Student: How does a small helical binder hold a surface made largely of leucines and tryptophans, with a few charged side chains among them? That is the problem at this helical site on a DUF3703 domain-containing protein from Gammaproteobacteria.

The target is: MPSATEQAYSFEIKQAQQARRQQLWPQAWSHLERAHILGQHNFVLHLQSHWLMLKLAADQTNWPEIRGQLLRLLLTPLGHLTGLLPLGNPGSSRYPVMQPLPVPEDLKHLLSGTKDPLQ

The starting binder, a 64-residue miniprotein, is: MTAREFLELVERALERQYRAIKRMDERDFGDSPNPRLARRIDELLDEEFAALIRLVRRLRRAAR

Predicted structure:
């Protein structure tokens, strides 16, 4: 059975894809950013989140974001090999690639095995 | 760990990632509002991964 974190990840992906099909771009990005936060420590989920961000950026013809997601895809294996996976990072190009950010309050219980440096 | 050993790990990780991306791309529904752009992005992914893997291989072979 999938863990609560995996279920939350799958929910966010489903919501993102639904919003994407309806061209509701802010909603789609919000769901993918949450999915990235939830899935960042699992290599396959982390990769999927960036791949979907790339496709969403392509739907919008957003070249700066396309380039940013191509870079993030190339960096994903290095992050996992080095362990440099910044907690709470949303994964989109409007945030620095290595910047930890506060985890959204409603996701904190799903990441409870990870220390929050602000607490 | 030596630089050569680290670059071997990077090379293997990039190869695994590329195969995973190609499998996910095959499963995408393929309906894009801009299919020419989607195809160009797939081509860019292919080109960038090939170039990066070749670069890593060259660096690995030069490392001592």
């Amino acid at each position: 059975m999938p863990s609560a974190t995996e279920q939350a990840y799958s929910f966010e992906i489903k919501q993102a894809q639904q919003a994407r099909r309806q061209q509701l771009w802010p909603q789609a990005w919000s769901h993918l950013e949450r999915a990235h936060i939830l899935g960042q420590h699992n290599f396959v989920l982390h990769l999927q989140s960036h791949w979907l961000m790339l496709k969403l950026a392509a739907d919008q013809t957003n070249w700066p974001e396309i380039r940013g997601q191509l870079l993030r895809l190339l960096l994903t294996p290095l992050g996992h090999l080095t362990g440099l996976l910044p907690l709470g990072n949303p994964g989109s190009s409007r945030y620095p690639v290595m910047q930890p950010l506060p985890v959204p309050e409603d996701l904190k219980h799903l990441l409870s095995g990870t220390k929050d440096p602000l607490q | 760990m030596t630089a050569r050993e680290f670059l071997e790990l990077v090379e293997r990780a990039l190869e695994r990632q590329y195969r995973a991306i190609k499998r996910m791309d095959e499963r995408d529904f393929g309906d894009s509002p801009n299919p020419r752009l989607a195809r160009r992005i797939d081509e860019l992914l292919d080109e960038e991964f090939a170039a990066l893997i070749r670069l890593v291989r060259r660096l690995r072979r030069a490392a001592r």

Tutor: Oily surfaces offer few directional bonds, so a binder must match their shape while finding partners or water for its polar groups. This one presents two helices joined by a loop. All structures and binding changes here are computed by a model, not measured. We compare each candidate with the template, the best design so far. Every swap is in the binder.

Student: What would you expect from Q17->I?

Tutor: Expect much weaker binding. In the first helix, Q17 lies against target L47 and P77 and hydrogen-bonds to the backbone of target L73. With isoleucine, the model cannot place the binder reliably. Isoleucine's side chain cannot make that bond, which suggests it matters even in oily surroundings. We keep the starting design.

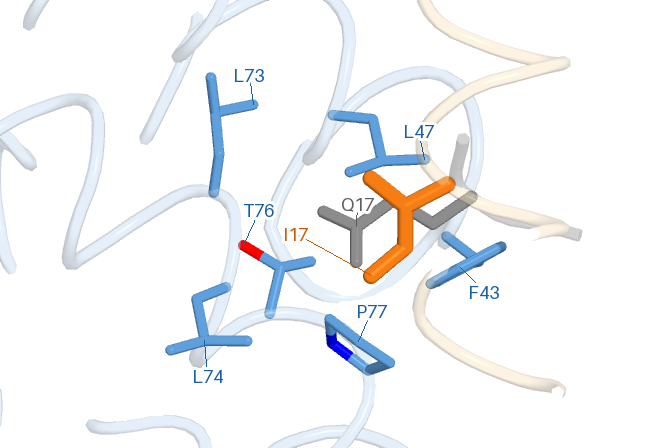
Q17->I near target L47, L73 and P77, with the old side chain gray, the new one orange and target residues blue. Only one of the repeated predictions is pictured each time, with dashes for its possible hydrogen bonds; the description keeps to bonds found in a majority of the models.

Student: Before I put F49->V on the order sheet, does it hurt binding?

Tutor: No, it is predicted to help greatly. F49, in the second helix, rests against target L74, which valine only grazes. Meanwhile binder A13 and L14 gain contact with target L81 and P77, and binder E26 forms a salt bridge with target R20, though binder D25 loses its bridge to target K55. Perhaps removing the bulky ring lets the helices settle better. This candidate becomes the template.

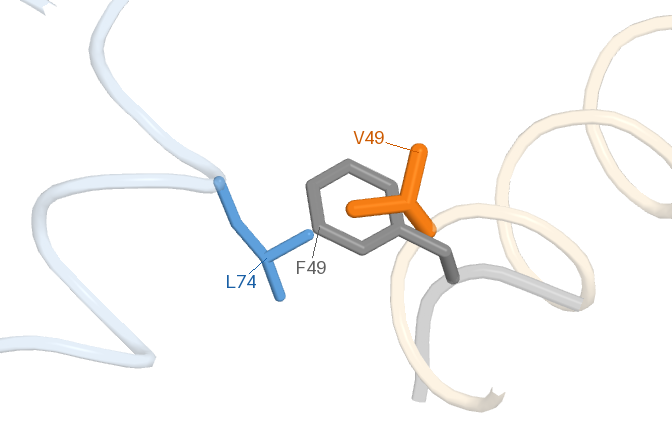
F49->V beside target L74.

Student: Does A20->R with L44->I compromise recognition?

Tutor: Yes, predicted recognition suffers badly. In the template, binder A20 just brushes target L47, and binder L44 has no consistent target contact. The candidate has no dependable placement. Arginine may crowd an oily spot, or the branched isoleucine may suit the helix less well, but we cannot separate them. Neither is kept.

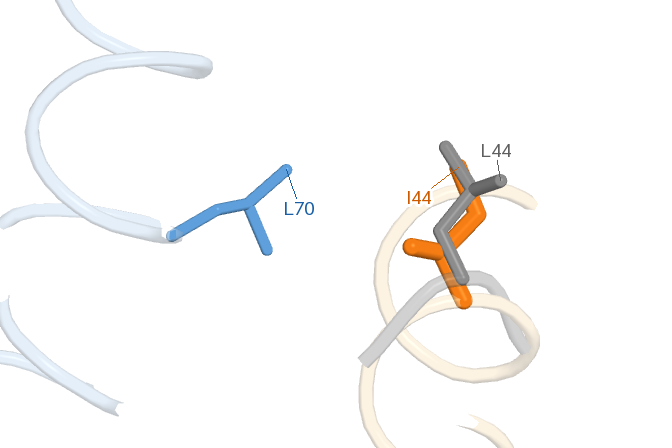
L44->I near target L70.

Student: Is Q17->N with A20->R expected to increase affinity?

Tutor: No, a large decrease is expected. The binder shifts, and both new residues merely skim target V44. The bond to target L73 disappears, as do binder L9 and A13's contacts with target L81. Asparagine keeps the amide but may be too short to reach, although arginine could also be responsible. The template stands.

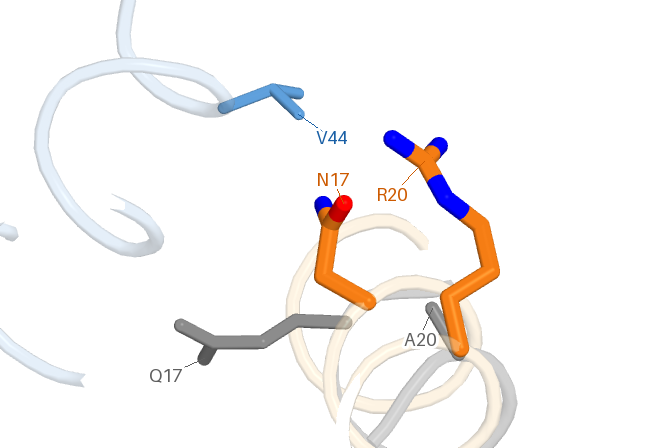
Q17->N and A20->R near target V44, with the old binder laid onto the new pose.

Student: Any binding benefit from A13->M?

Tutor: No predicted benefit, and no harm. Alanine in this first-helix position touches target L81, while methionine also reaches F43 and P77. Elsewhere, binder E48 loses contact with target L74. There seems to be room for a longer oily side chain, without any net gain, so A13 stays.

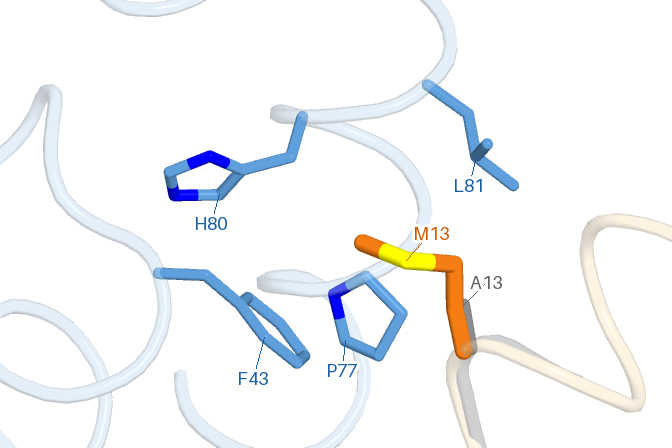
A13->M among target F43, P77, H80 and L81.

Student: Choose one label for F29->Y with L45->K: beneficial, detrimental or neutral.

Tutor: Detrimental, and strongly so in the prediction. Binder F29 nestles against target I13, Q17 and L52, and binder L45 against target L70 and L73. After the swaps, the model finds no convincing arrangement. Burying a lysine among leucines is a plausible cost, but tyrosine's hydroxyl may contribute too. Both are dropped.

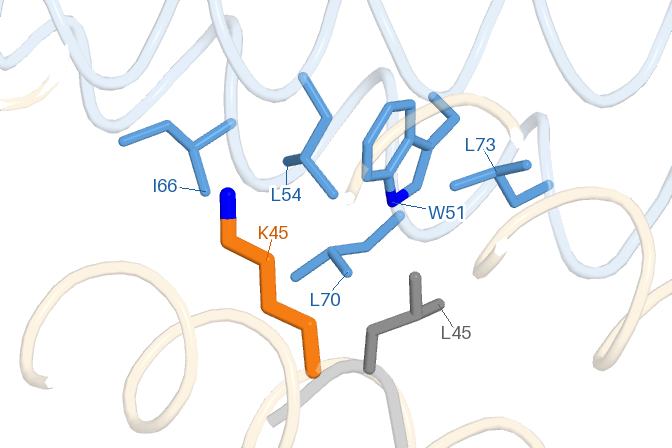
L45->K near target L54, L70 and L73, with the candidate laid onto the earlier design's pose.

Student: What would you expect from L37->S with A38->W?

Tutor: Expect much weaker binding. Early in the second helix, L37 fits against target A58, T61 and W63, whereas serine barely reaches A58. Tryptophan goes well beyond alanine's light touch on target K55, lying against K55 and D59 and hydrogen-bonding to K55's backbone and to D59. Those additions may fail to repay the lost leucine contacts, though the pair leaves the cause open. We keep neither.

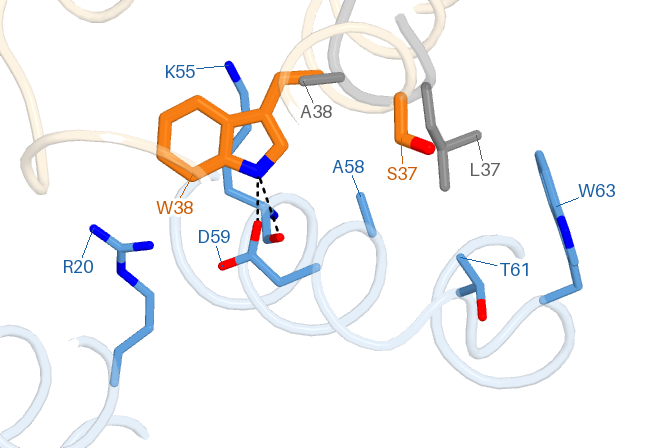
L37->S and A38->W near target K55, A58, D59, T61 and W63.

Student: Before I order L37->K alone, does it hurt binding?

Tutor: Yes, predicted binding suffers greatly. Lysine still meets target A58 and hydrogen-bonds to T61, but gives up W63. Binder E48 also loses target L70 and L74. Together with the serine candidate, this suggests that position 37 needs a hydrophobic side chain against the tryptophan. L37 stays.

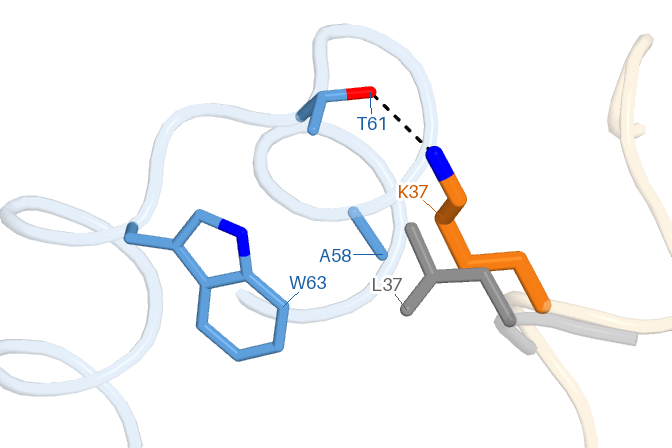
L37->K beside target A58, T61 and W63.

Student: Does F6->Y with S32->P compromise recognition?

Tutor: No, predicted recognition is essentially unaffected. Binder F6 only grazes target L78, and tyrosine finds no steady partner. In the loop, S32 lightly touches target R20 and D59, and proline keeps the brush with R20. Binder L9 loses target L81, but the swapped residues apparently had little to lose. The template is unchanged.

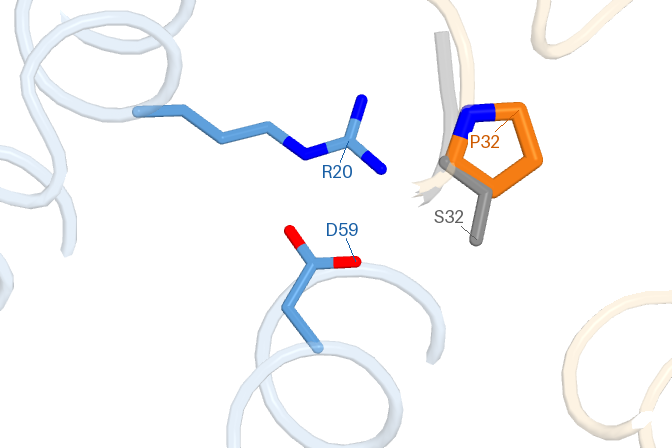
S32->P near target R20 and D59.

Student: Is D31->Q expected to increase affinity?

Tutor: No, little change is expected. Both side chains at this loop position only skim target R20. Aspartate has no salt bridge there, which may be why its charge is dispensable. We stay with D31.

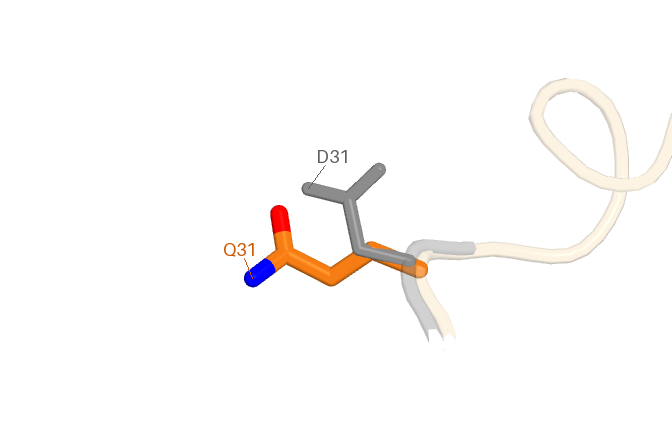
D31->Q, with no target residue close enough to be drawn.

Student: Any binding benefit from S32->D?

Tutor: None. It is a large predicted liability. Serine makes only slight contact with target R20 and D59, yet with aspartate the binder's placement becomes uncertain. Repulsion from D59 is possible and would fit the tolerance of uncharged proline, but such light contacts don't establish the cause. S32 stays.

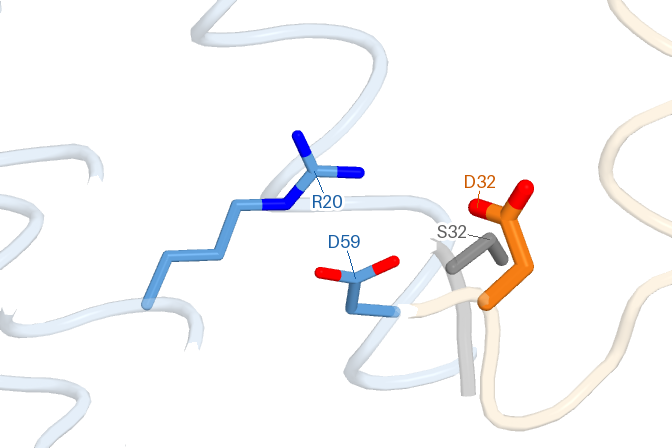
S32->D near target R20 and D59.

Student: Choose one label for A38->R: beneficial, detrimental or neutral.

Tutor: Neutral, by prediction. Arginine lies along target K55, which alanine hardly reaches. Binder S32 gains a hydrogen bond to target D59, while binder E26 loses its salt bridge to target R20. The gains and losses may simply cancel, and the swap is not adopted.

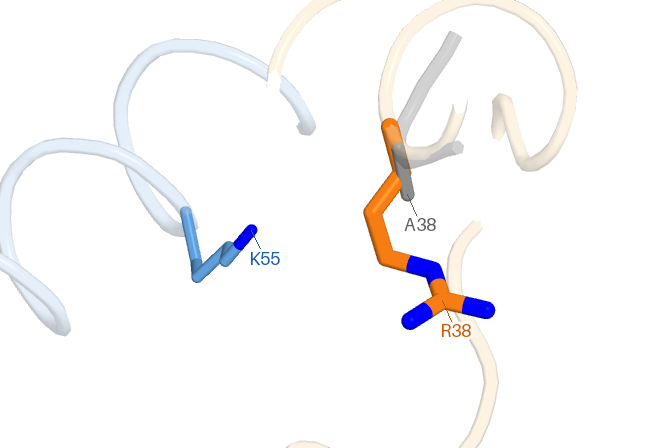
A38->R beside target K55.

Student: What would you expect from A38->Q?

Tutor: Expect roughly unchanged binding. Glutamine rests against target K55 and hydrogen-bonds to its backbone and to target D59. Farther along the helix, binder E48 and L52 lose contact with target L70 and L74. Polar bonds here may be worth little because water offers similar ones. We keep A38.

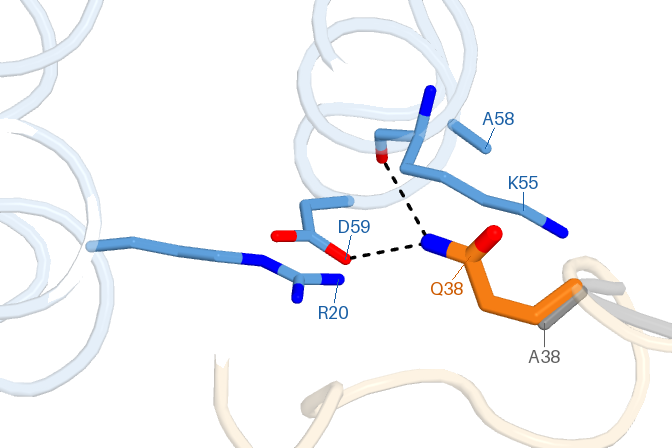
A38->Q among target R20, K55, A58 and D59.

Student: Before I order V10->A with D31->N, do they hurt binding?

Tutor: No, they are predicted to be essentially neutral. Binder V10 contacts target L78 and L81, while alanine only brushes L81. However, binder F6 now meets both leucines, perhaps compensating. Asparagine in the loop skims target R20 much as aspartate does. The template stays as it is.

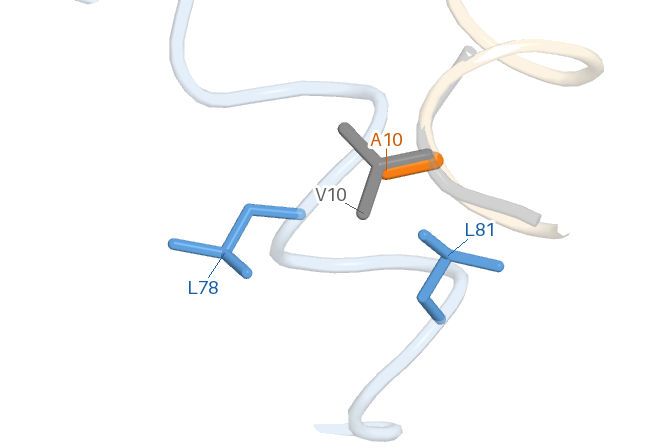
V10->A near target L78 and L81.

Student: Does Q17->L with S32->Y compromise recognition?

Tutor: Yes, severely, according to the model, which no longer settles on a binding position. Leucine cannot reproduce Q17's hydrogen bond to the backbone of target L73, echoing the isoleucine result. But tyrosine also adds bulk where serine lightly touches target R20 and D59, so either swap could matter. Neither is kept.

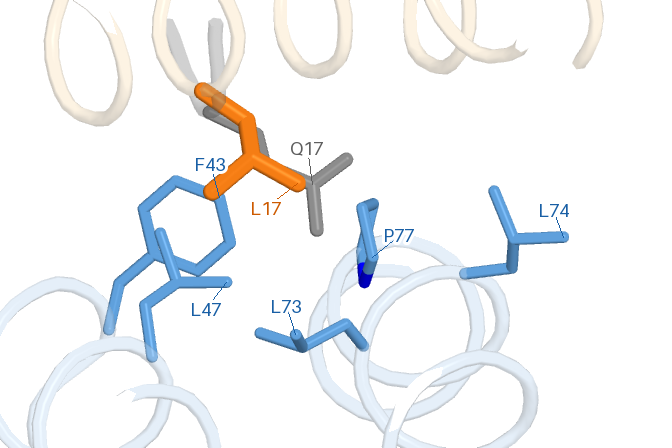
Q17->L near target L47, L73 and P77, with the candidate laid onto the earlier design's pose.

Student: Is I21->L with D25->H expected to increase affinity?

Tutor: Yes, a clear increase is expected. In the template, both first-helix residues only graze target W51. Histidine still does, but leucine fits against W51, L73 and L74. The binder shifts, so its F6 meets target T82, its Q17 meets target L74, and its D28 hydrogen-bonds to target W51. Binder L9, V10 and A13 let go of target L81. Leucine's shape may suit this oily patch better, though neither swap is seen alone. Both enter the template.

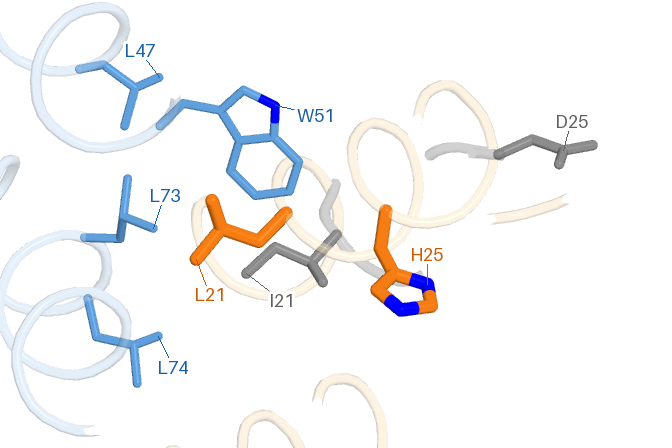
I21->L and D25->H near target W51, L73 and L74, with the old binder laid onto the new pose.

Student: Any binding benefit from E48->T with A50->E?

Tutor: None. The pair is a large predicted liability. In the second helix, E48 hydrogen-bonds to the backbone of target L71, whereas the shorter threonine leans on target L74. Position 50 has no consistent contact with either residue. The binder moves, gaining some first-helix contacts but losing those of its F6, V10 and Q17 with target T82, L78 and L74. The missing bond may have held it in place, though the added glutamate could contribute. Both are dropped.

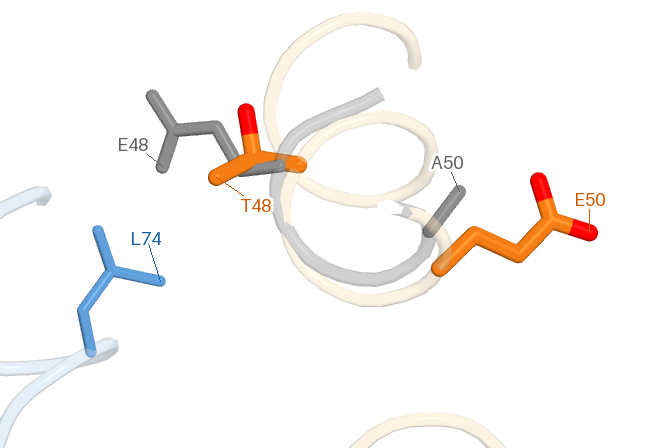
E48->T and A50->E, with target L74 drawn and the old binder laid onto the new pose.

Student: Which design comes out best overall?

Tutor: The one carrying F49->V, I21->L and D25->H. Its predicted binding is far better than the starting design's, and the model is confident about its interface.

Its sequence is: MTAREFLELVERALERQYRALKRMHERDFGDSPNPRLARRIDELLDEEVAALIRLVRRLRRAAR

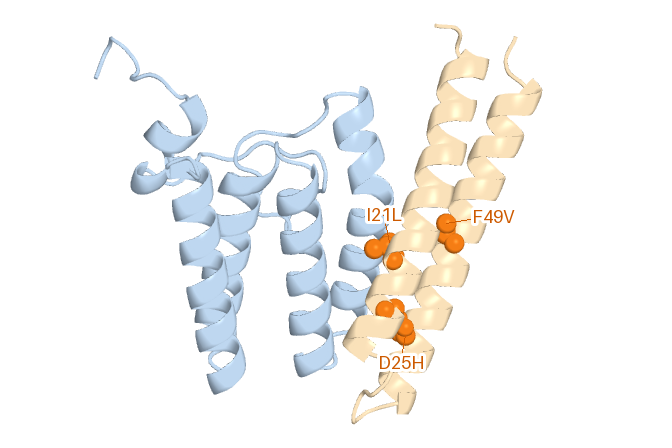
The whole final complex, with the target pale blue, the binder pale orange and side chains that differ from the start as orange spheres.

Student: So what does this target want from a binder?

Tutor: The predictions favor a well-fitted hydrophobic face with a few precisely placed polar groups. Binder L14, L21, L45, V49 and L52 gather around target L74, and position 49 does better with valine than with a bulky ring. Binder L21, M24 and F29 cover target W51. Binder L37, I41 and L44 cover target W63, with leucine at 37 clearly preferred to lysine.

Among polar residues, they favor glutamine at binder position 17, bonded to the backbone of target L73. In the final model, binder E48 also bonds to the backbone of target L71, and binder D28 to target W51 and K55, although neither is changed on its own.

They disfavor isoleucine at binder position 17 and aspartate at 32. Asparagine or leucine at 17, arginine at 20, serine at 37, lysine at 45 and threonine at 48 warrant caution, but appear only in paired swaps. Extra contacts from positions 13 or 38 bring no predicted gain, so the fit of the whole face seems to matter more than how much one side chain touches.